The target is a cold shock domain-containing protein from Planctomycetota: MSNQPVPGDRLNTEGAVKWFDSRKGFGFIVGPNGEDIFVHYSVIQGDGFKALDDGTQVKYEAEFTPKGWRATAVSLSGGATDSSPEVVVRPQHQRTPSR

The starting design is an 80-residue minibinder: SKKQKMIETFINAFEQLEDIYEEMKKKKGEAAAEKELKEMFPTLLKRAKKEIKSEEDFNEFKKRFQKRNPKLFKRVFGLQ

The predicted pose of the binder on its target:
Amino acid sequence: MSNQPVPGDRLNTEGAVKWFDSRKGFGFIVGPNGEDIFVHYSVIQGDGFKALDDGTQVKYEAEFTPKGWRATAVSLSGGATDSSPEVVVRPQHQRTPSR
Amino acid sequence: SKKQKMIETFINAFEQLEDIYEEMKKKKGEAAAEKELKEMFPTLLKRAKKEIKSEEDFNEFKKRFQKRNPKLFKRVFGLQ
């Protein structure tokens, strides 16, 4: 039995960027069954859209619409979120002197 | 088929860009929406020309696009 999507179906998973044009603000992720998942920059967390090279792994949510899968939230899989352990103490600069 | 799926994917993509345009028109007005559309449609069309490699398949894409959404087809292909 095939798992055909119906409008309102959702995805919440990871996948690779098929392509994304950061200047024009849209592109696609490869879905779990090879679908193209449409991505507009407005659903990408922060400035993450500038790092969506072909093949980049992302976490995303998407909804199936009559016009196909559309992402509703996208973030980079490596989520290098600055945790806030306790305070921003002496950021001595652990951020590396000069890279 | 693989060709049919590819053609459908691009037509769907143009329709999703139209949805983005309409949302932006409602929120920010037609001038802002038009500015964004000027960037997105040509980019997607360029990708379609790359991926739909044969002239015959591209003509089929255009034919299906025009039948499915003639108003959008005019906006994408353009100059009338």

The site is a sheet face on the target, where aromatic Trp19, Phe26, Phe28, Phe38 and His40 are bordered by charged Lys18, Asp21, Asp36 and Arg70 and by loops carrying Lys24 and Lys67. The binder lays its first two helices across it. All structures and binding effects described here are computed, not measured.

## Candidate 1

Problem: What do M40Q and L44Y, both in binder helix 2, do to the starting design?

Solution: Predicted binding is far weaker. Both original side chains rest on target Phe26, and Leu44 also on Trp19. No reliable pose emerges, but added polarity and bulk plausibly suit these rings poorly.

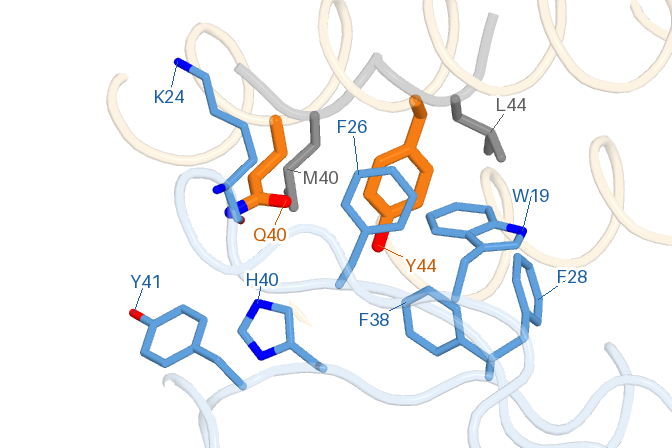
M40Q and L44Y near target Trp19 and Phe26, with old side chains gray, new ones orange and target residues blue. Here and below, any dashes link polar atoms that lie close in one sampled model; the discussion ignores those that don't recur across predictions.

## Candidate 2

Problem: How do K5R, I20V and E23R fare?

Solution: They are predicted to be neutral and are not kept. Position 5 stays out of contact, and valine preserves Ile20's packing against target Phe38 and His40. Arg23 replaces a salt bridge to target Arg70 with like charges, suggesting that the bridge is dispensable.

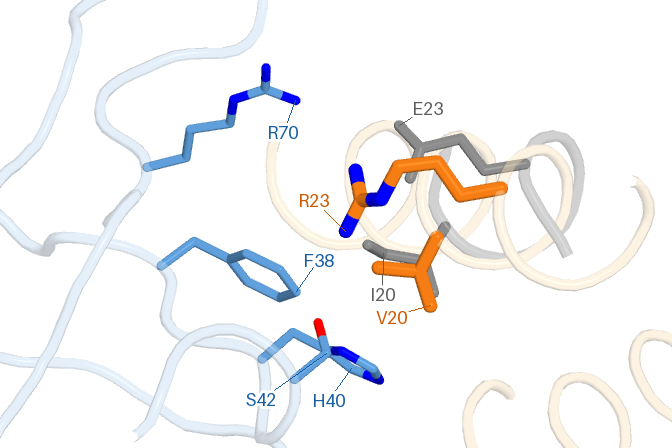
I20V and E23R beside target Phe38, His40 and Arg70.

## Candidate 3

Problem: What follows from E15K, L17N and E23Q in helix 1?

Solution: The calculation strongly disfavors them and cannot place the binder with confidence. Leu17 normally covers target Phe26 and Phe38, a poor setting for polar asparagine. Lys15 might also repel target Lys67, which Glu15 touches.

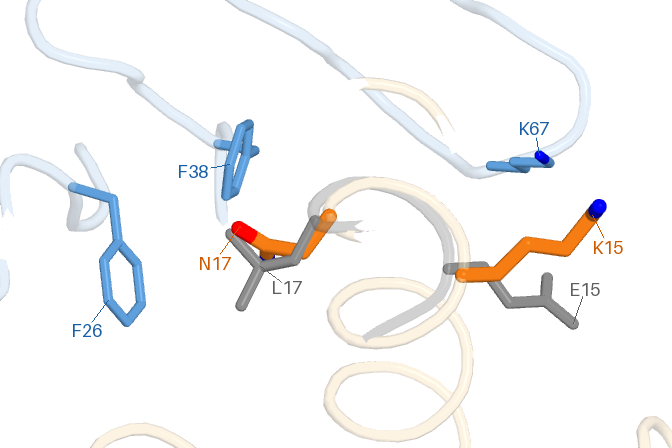
L17N and E15K, laid onto the earlier pose, with target Phe26, Phe38 and Lys67.

## Candidate 4

Problem: How does helix 2 take E36W, T43K and L44G?

Solution: The set is predicted to be highly deleterious, leaving the pose uncertain. Glycine removes the side chain covering target Trp19 and Phe26, while Lys43 could repel target Lys24, a neighbor of Thr43. Binder Glu36 only grazes the target.

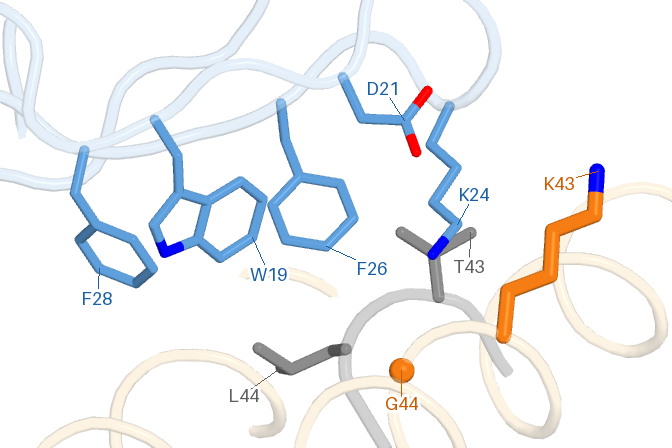
T43K and L44G with target Trp19, Asp21, Lys24 and Phe26.

## Candidate 5

Problem: What about Q16Y with T43V?

Solution: Predicted binding barely changes, so the starting design stays. Like Gln16, Tyr16 packs against target Phe38 and Lys67, but it trades backbone hydrogen bonds at Lys67 and Trp69 for bonds to Thr65 and the Gly68 backbone. Val43 retains threonine's contacts, so the hydroxyl seems unnecessary.

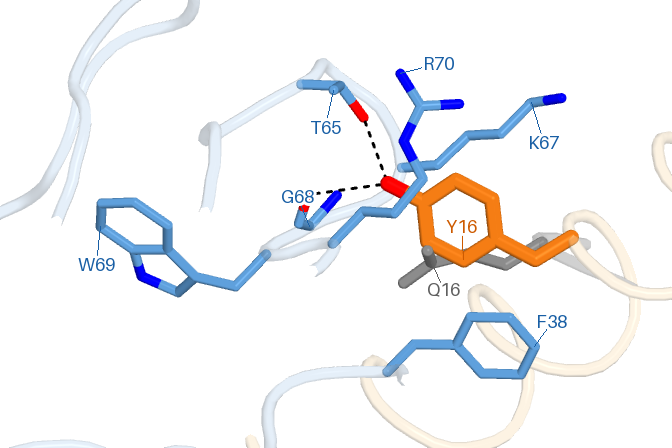
Q16Y among target Phe38, Thr65, Lys67 and Gly68.

## Candidate 6

Problem: What is the effect of D19P and R47F?

Solution: They are predicted to destabilize the complex. Proline loses Asp19's salt bridge to target Lys67 and may distort helix 1, although binder Glu18 picks up that lysine. Phe47 still lies against target Trp19, as arginine does.

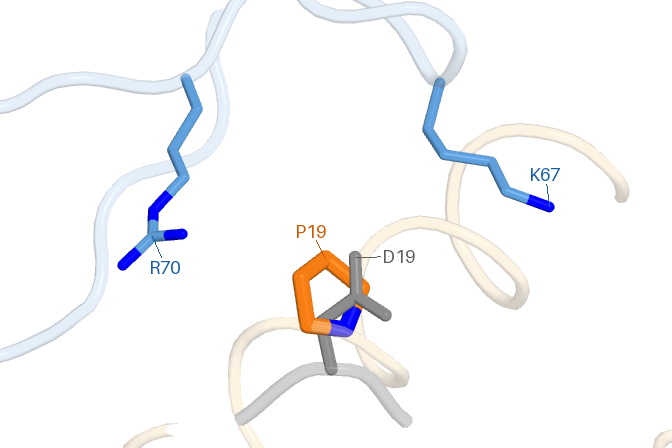
D19P with target Lys67 and Arg70.

## Candidate 7

Problem: Where do A13G, M24Q and K67R, all in the binder, lead?

Solution: Predicted binding is stronger, and this becomes the working design. Gly13 largely gives up alanine's packing on target Phe28, Gln24 just brushes target His40 and Tyr41, and binder Arg67, in helix 3, makes no lasting contact. Binder Lys28 gains a hydrogen bond to target Tyr41, while Glu39 loses its salt bridge to target Lys24. These contacts do not clearly explain the gain.

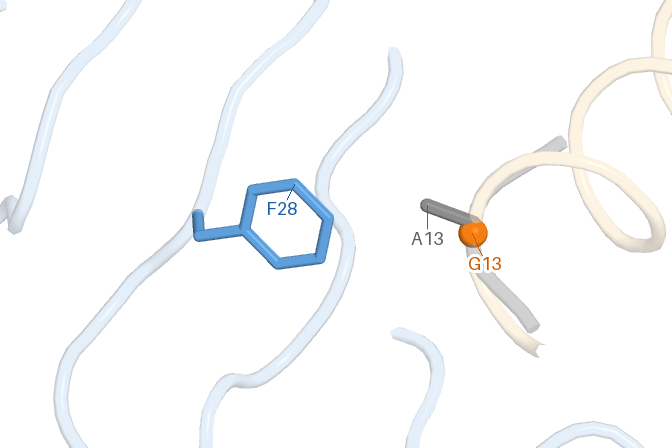
A13G opposite target Phe28.

## Candidate 8

Problem: How does the working design respond to I20W and E23W?

Solution: The pair is heavily disfavored by the calculation. Trp20 keeps target Phe38 and His40 and reaches Val43, while Trp23 exchanges the bridge to target Arg70 for packing on Ser42. Binder Leu44 loses contact with target Phe28, so the large rings may be shifting the binder.

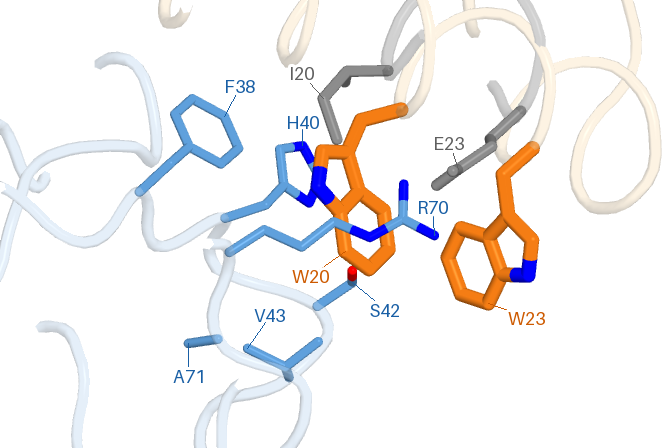
I20W and E23W with target Phe38, His40, Ser42, Val43 and Arg70.

## Candidate 9

Problem: What happens when E15Q and D19N turn two acids into amides?

Solution: Predicted binding is weaker. Both still touch target Lys67, but Asp19's salt bridge becomes a hydrogen bond. With shape nearly unchanged, lost charge attraction is the likely cause.

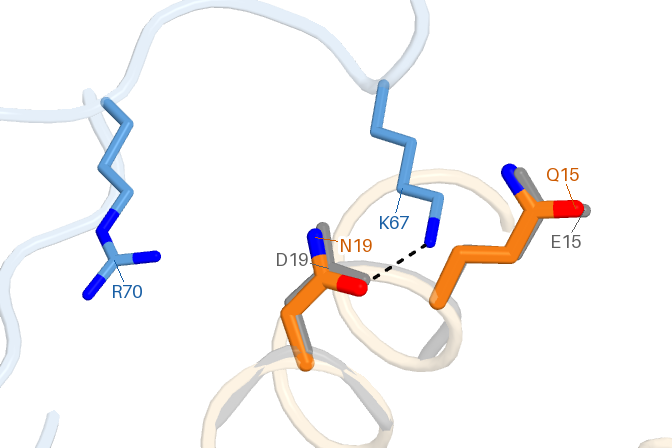
D19N and E15Q around target Lys67.

## Candidate 10

Problem: How do Q16W and E23D compare with the working design?

Solution: They are predicted to destabilize the complex severely. Trp16 spreads over target Phe38, Thr65, Lys67 and Arg70 but lacks glutamine's bond to the Trp69 backbone, and binder Asp19 stops packing on target Lys67. The shorter Asp23 misses target Arg70. Since the earlier Tyr16 and Arg23 candidates are neutral, neither bulk nor the lost bridge readily explains the drop.

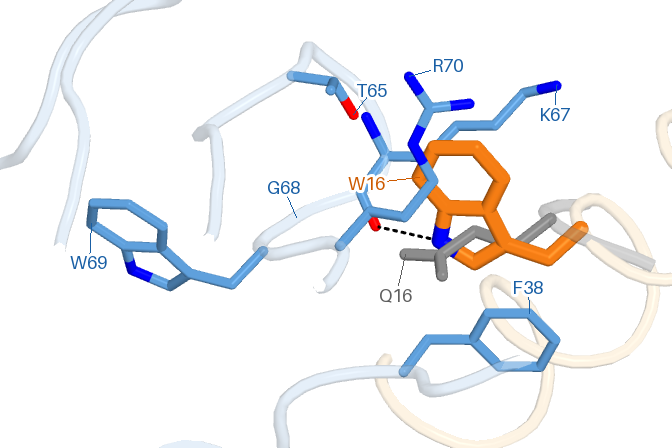
Q16W with target Phe38, Thr65, Lys67 and Arg70.

## Candidate 11

Problem: What comes of D19Y and Q24Y?

Solution: Predicted binding is much weaker. Tyr19 lies against target Lys67 and Arg70 but cannot form aspartate's salt bridge, a plausible cost. Tyr24 finds no steady partner, and binder Lys28 loses its bond to target Tyr41.

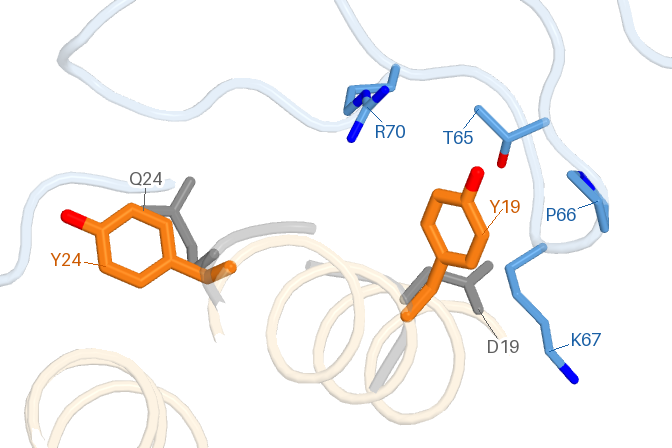
D19Y and Q24Y, the old binder laid onto the new pose, with target Lys67 and Arg70.

## Candidate 12

Problem: What do Q16N and F77M bring?

Solution: They are predicted to be beneficial, and both join the working design. Asn16 keeps target Phe38 and the hydrogen bond to the Lys67 backbone, giving up Lys67 packing and the Trp69 bond. Met77, in helix 4, stays off the target, as phenylalanine does. The shorter amide may fit better, but either edit could be responsible.

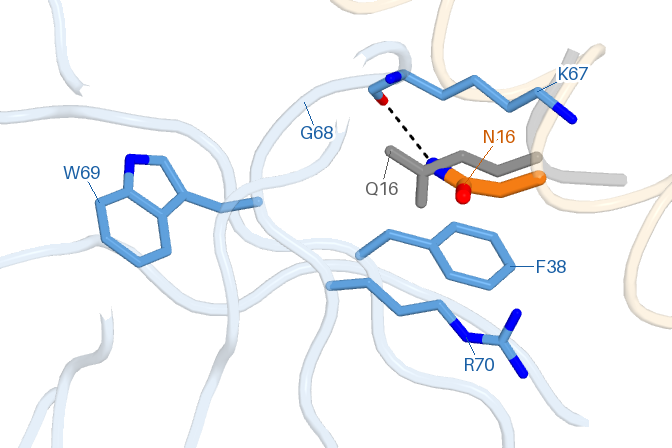
Q16N with target Phe38, Lys67 and Trp69.

## Candidate 13

Problem: What is the outcome of D19E, E39S and L44Y?

Solution: The calculation disfavors them by a wide margin. Glu19 keeps the charge but loses the bridge to target Lys67, suggesting that length matters too. Ser39 nearly lets go of target Lys24. Tyr44 touches target Trp19, Phe26 and Phe28, yet binder Asn16 loses its backbone bond.

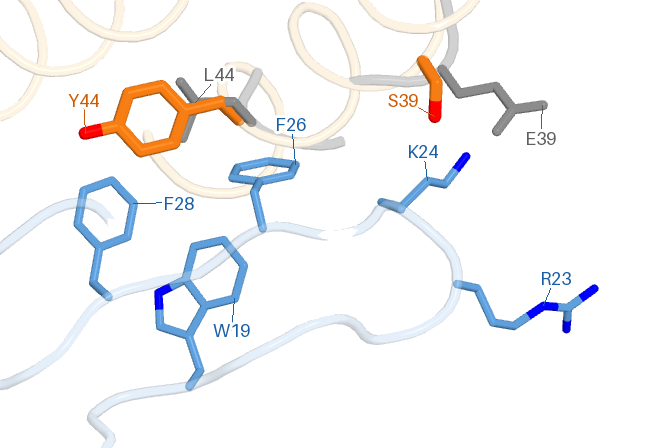
L44Y and E39S with target Trp19, Lys24, Phe26 and Phe28.

## Candidate 14

Problem: How do Q24E and R47Q perform?

Solution: They are predicted to be deleterious. Position 24 remains peripheral, and Gln47 still meets target Trp19. Arginine, however, can offer that ring a cation–π interaction that neither glutamine nor the earlier phenylalanine can. Binder Glu51 also now lies near the like-charged target Asp36.

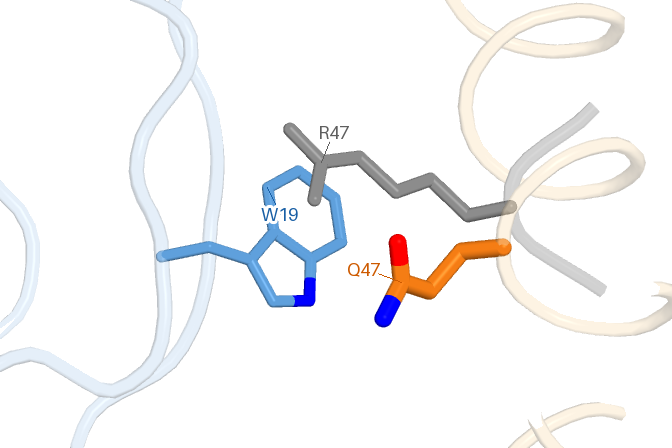
R47Q against target Trp19.

## Candidate 15

Problem: What do I20M and L44R do?

Solution: Predicted binding falls steeply, with no dependable pose. Ile20 and Leu44 both cover target aromatic rings. Burying a charge against target Trp19 and Phe26 is the likelier problem, though flexible methionine may contribute.

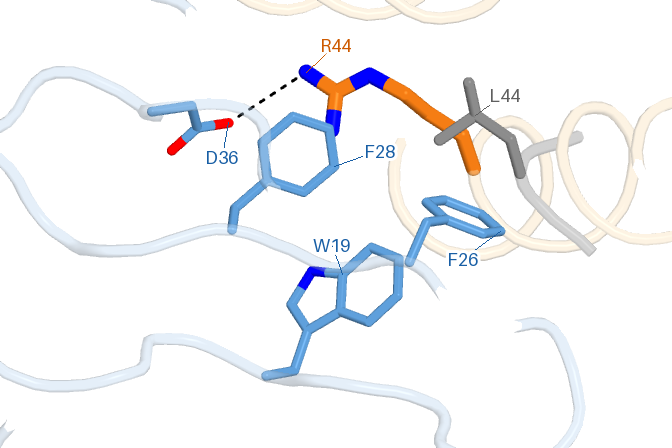
L44R with target Trp19, Phe26, Phe28 and Asp36.

## Candidate 16

Problem: What results from N16D and M40Y?

Solution: The pair is predicted to destabilize the complex greatly, and the pose is unresolved. Aspartate lacks the amide hydrogens that Asn16 probably donates to the target Lys67 backbone. Tyrosine may be too bulky where Met40 meets target Phe26.

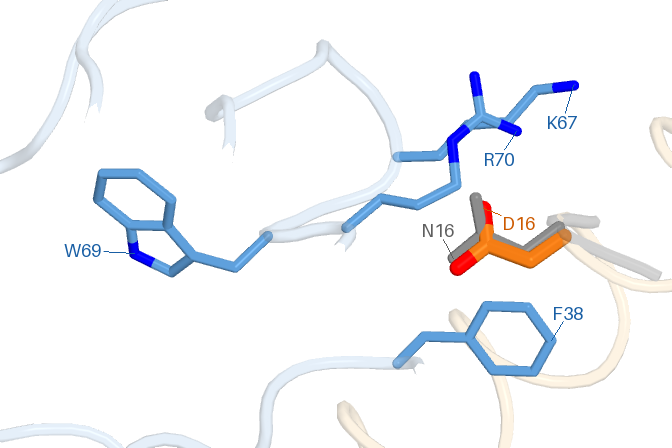
N16D near target Phe38 and Lys67.

## Candidate 17

Problem: What is the effect of M40T and T43V in helix 2?

Solution: The calculation favors them, and both are kept. Thr40 retains target Phe26 and adds Lys24, while Val43 releases Lys24 but keeps Asp21 and Phe26. Binder Glu39 regains its bridge to target Lys24, although the links to target Arg70 from Glu23 and to Tyr41 from Lys28 disappear. Two compact, branched side chains may seat the helix better, but neither is tested alone.

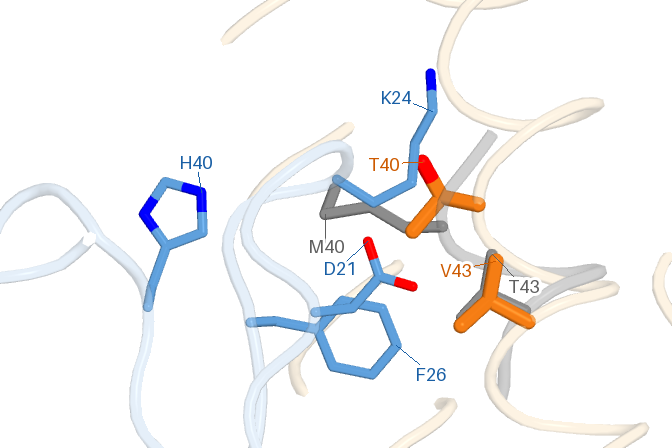
T43V and M40T with target Asp21, Lys24 and Phe26.

## What the target wants

The best design carries A13G, Q16N, M24Q, M40T, T43V, K67R and F77M, and its predicted binding is far stronger than the start's: SKKQKMIETFINGFENLEDIYEEQKKKKGEAAAEKELKETFPVLLKRAKKEIKSEEDFNEFKKRFQRRNPKLFKRVMGLQ

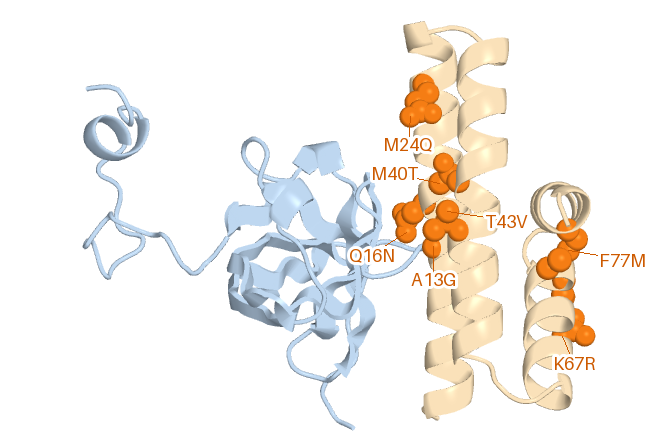
The final complex, with the target pale blue, the binder pale orange and changed side chains as orange spheres.

Because the edits come in groups, each preference is an inference. The predictions favor medium-sized aliphatic side chains over the target's aromatic face: binder Leu17 on Phe26 and Phe38, Ile20 or valine on Phe38 and His40, and Leu44 on Trp19 and Phe26. They also favor compact Thr40 and Val43 beside target Phe26, and Arg47 on target Trp19.

At the target's Lys67 loop, they favor a short amide at binder position 16 to bond with the backbone, and aspartate at 19 for the salt bridge, with Glu15 alongside. Binder Glu39 and Glu51 pair with target Lys24 and Lys18, whereas Glu23's bridge appears optional.

The calculations argue against replacing Leu44 or Asp19, placing tryptophan at 16 or 20, and putting asparagine at 17. On this surface, touching more target residues does not reliably strengthen predicted binding.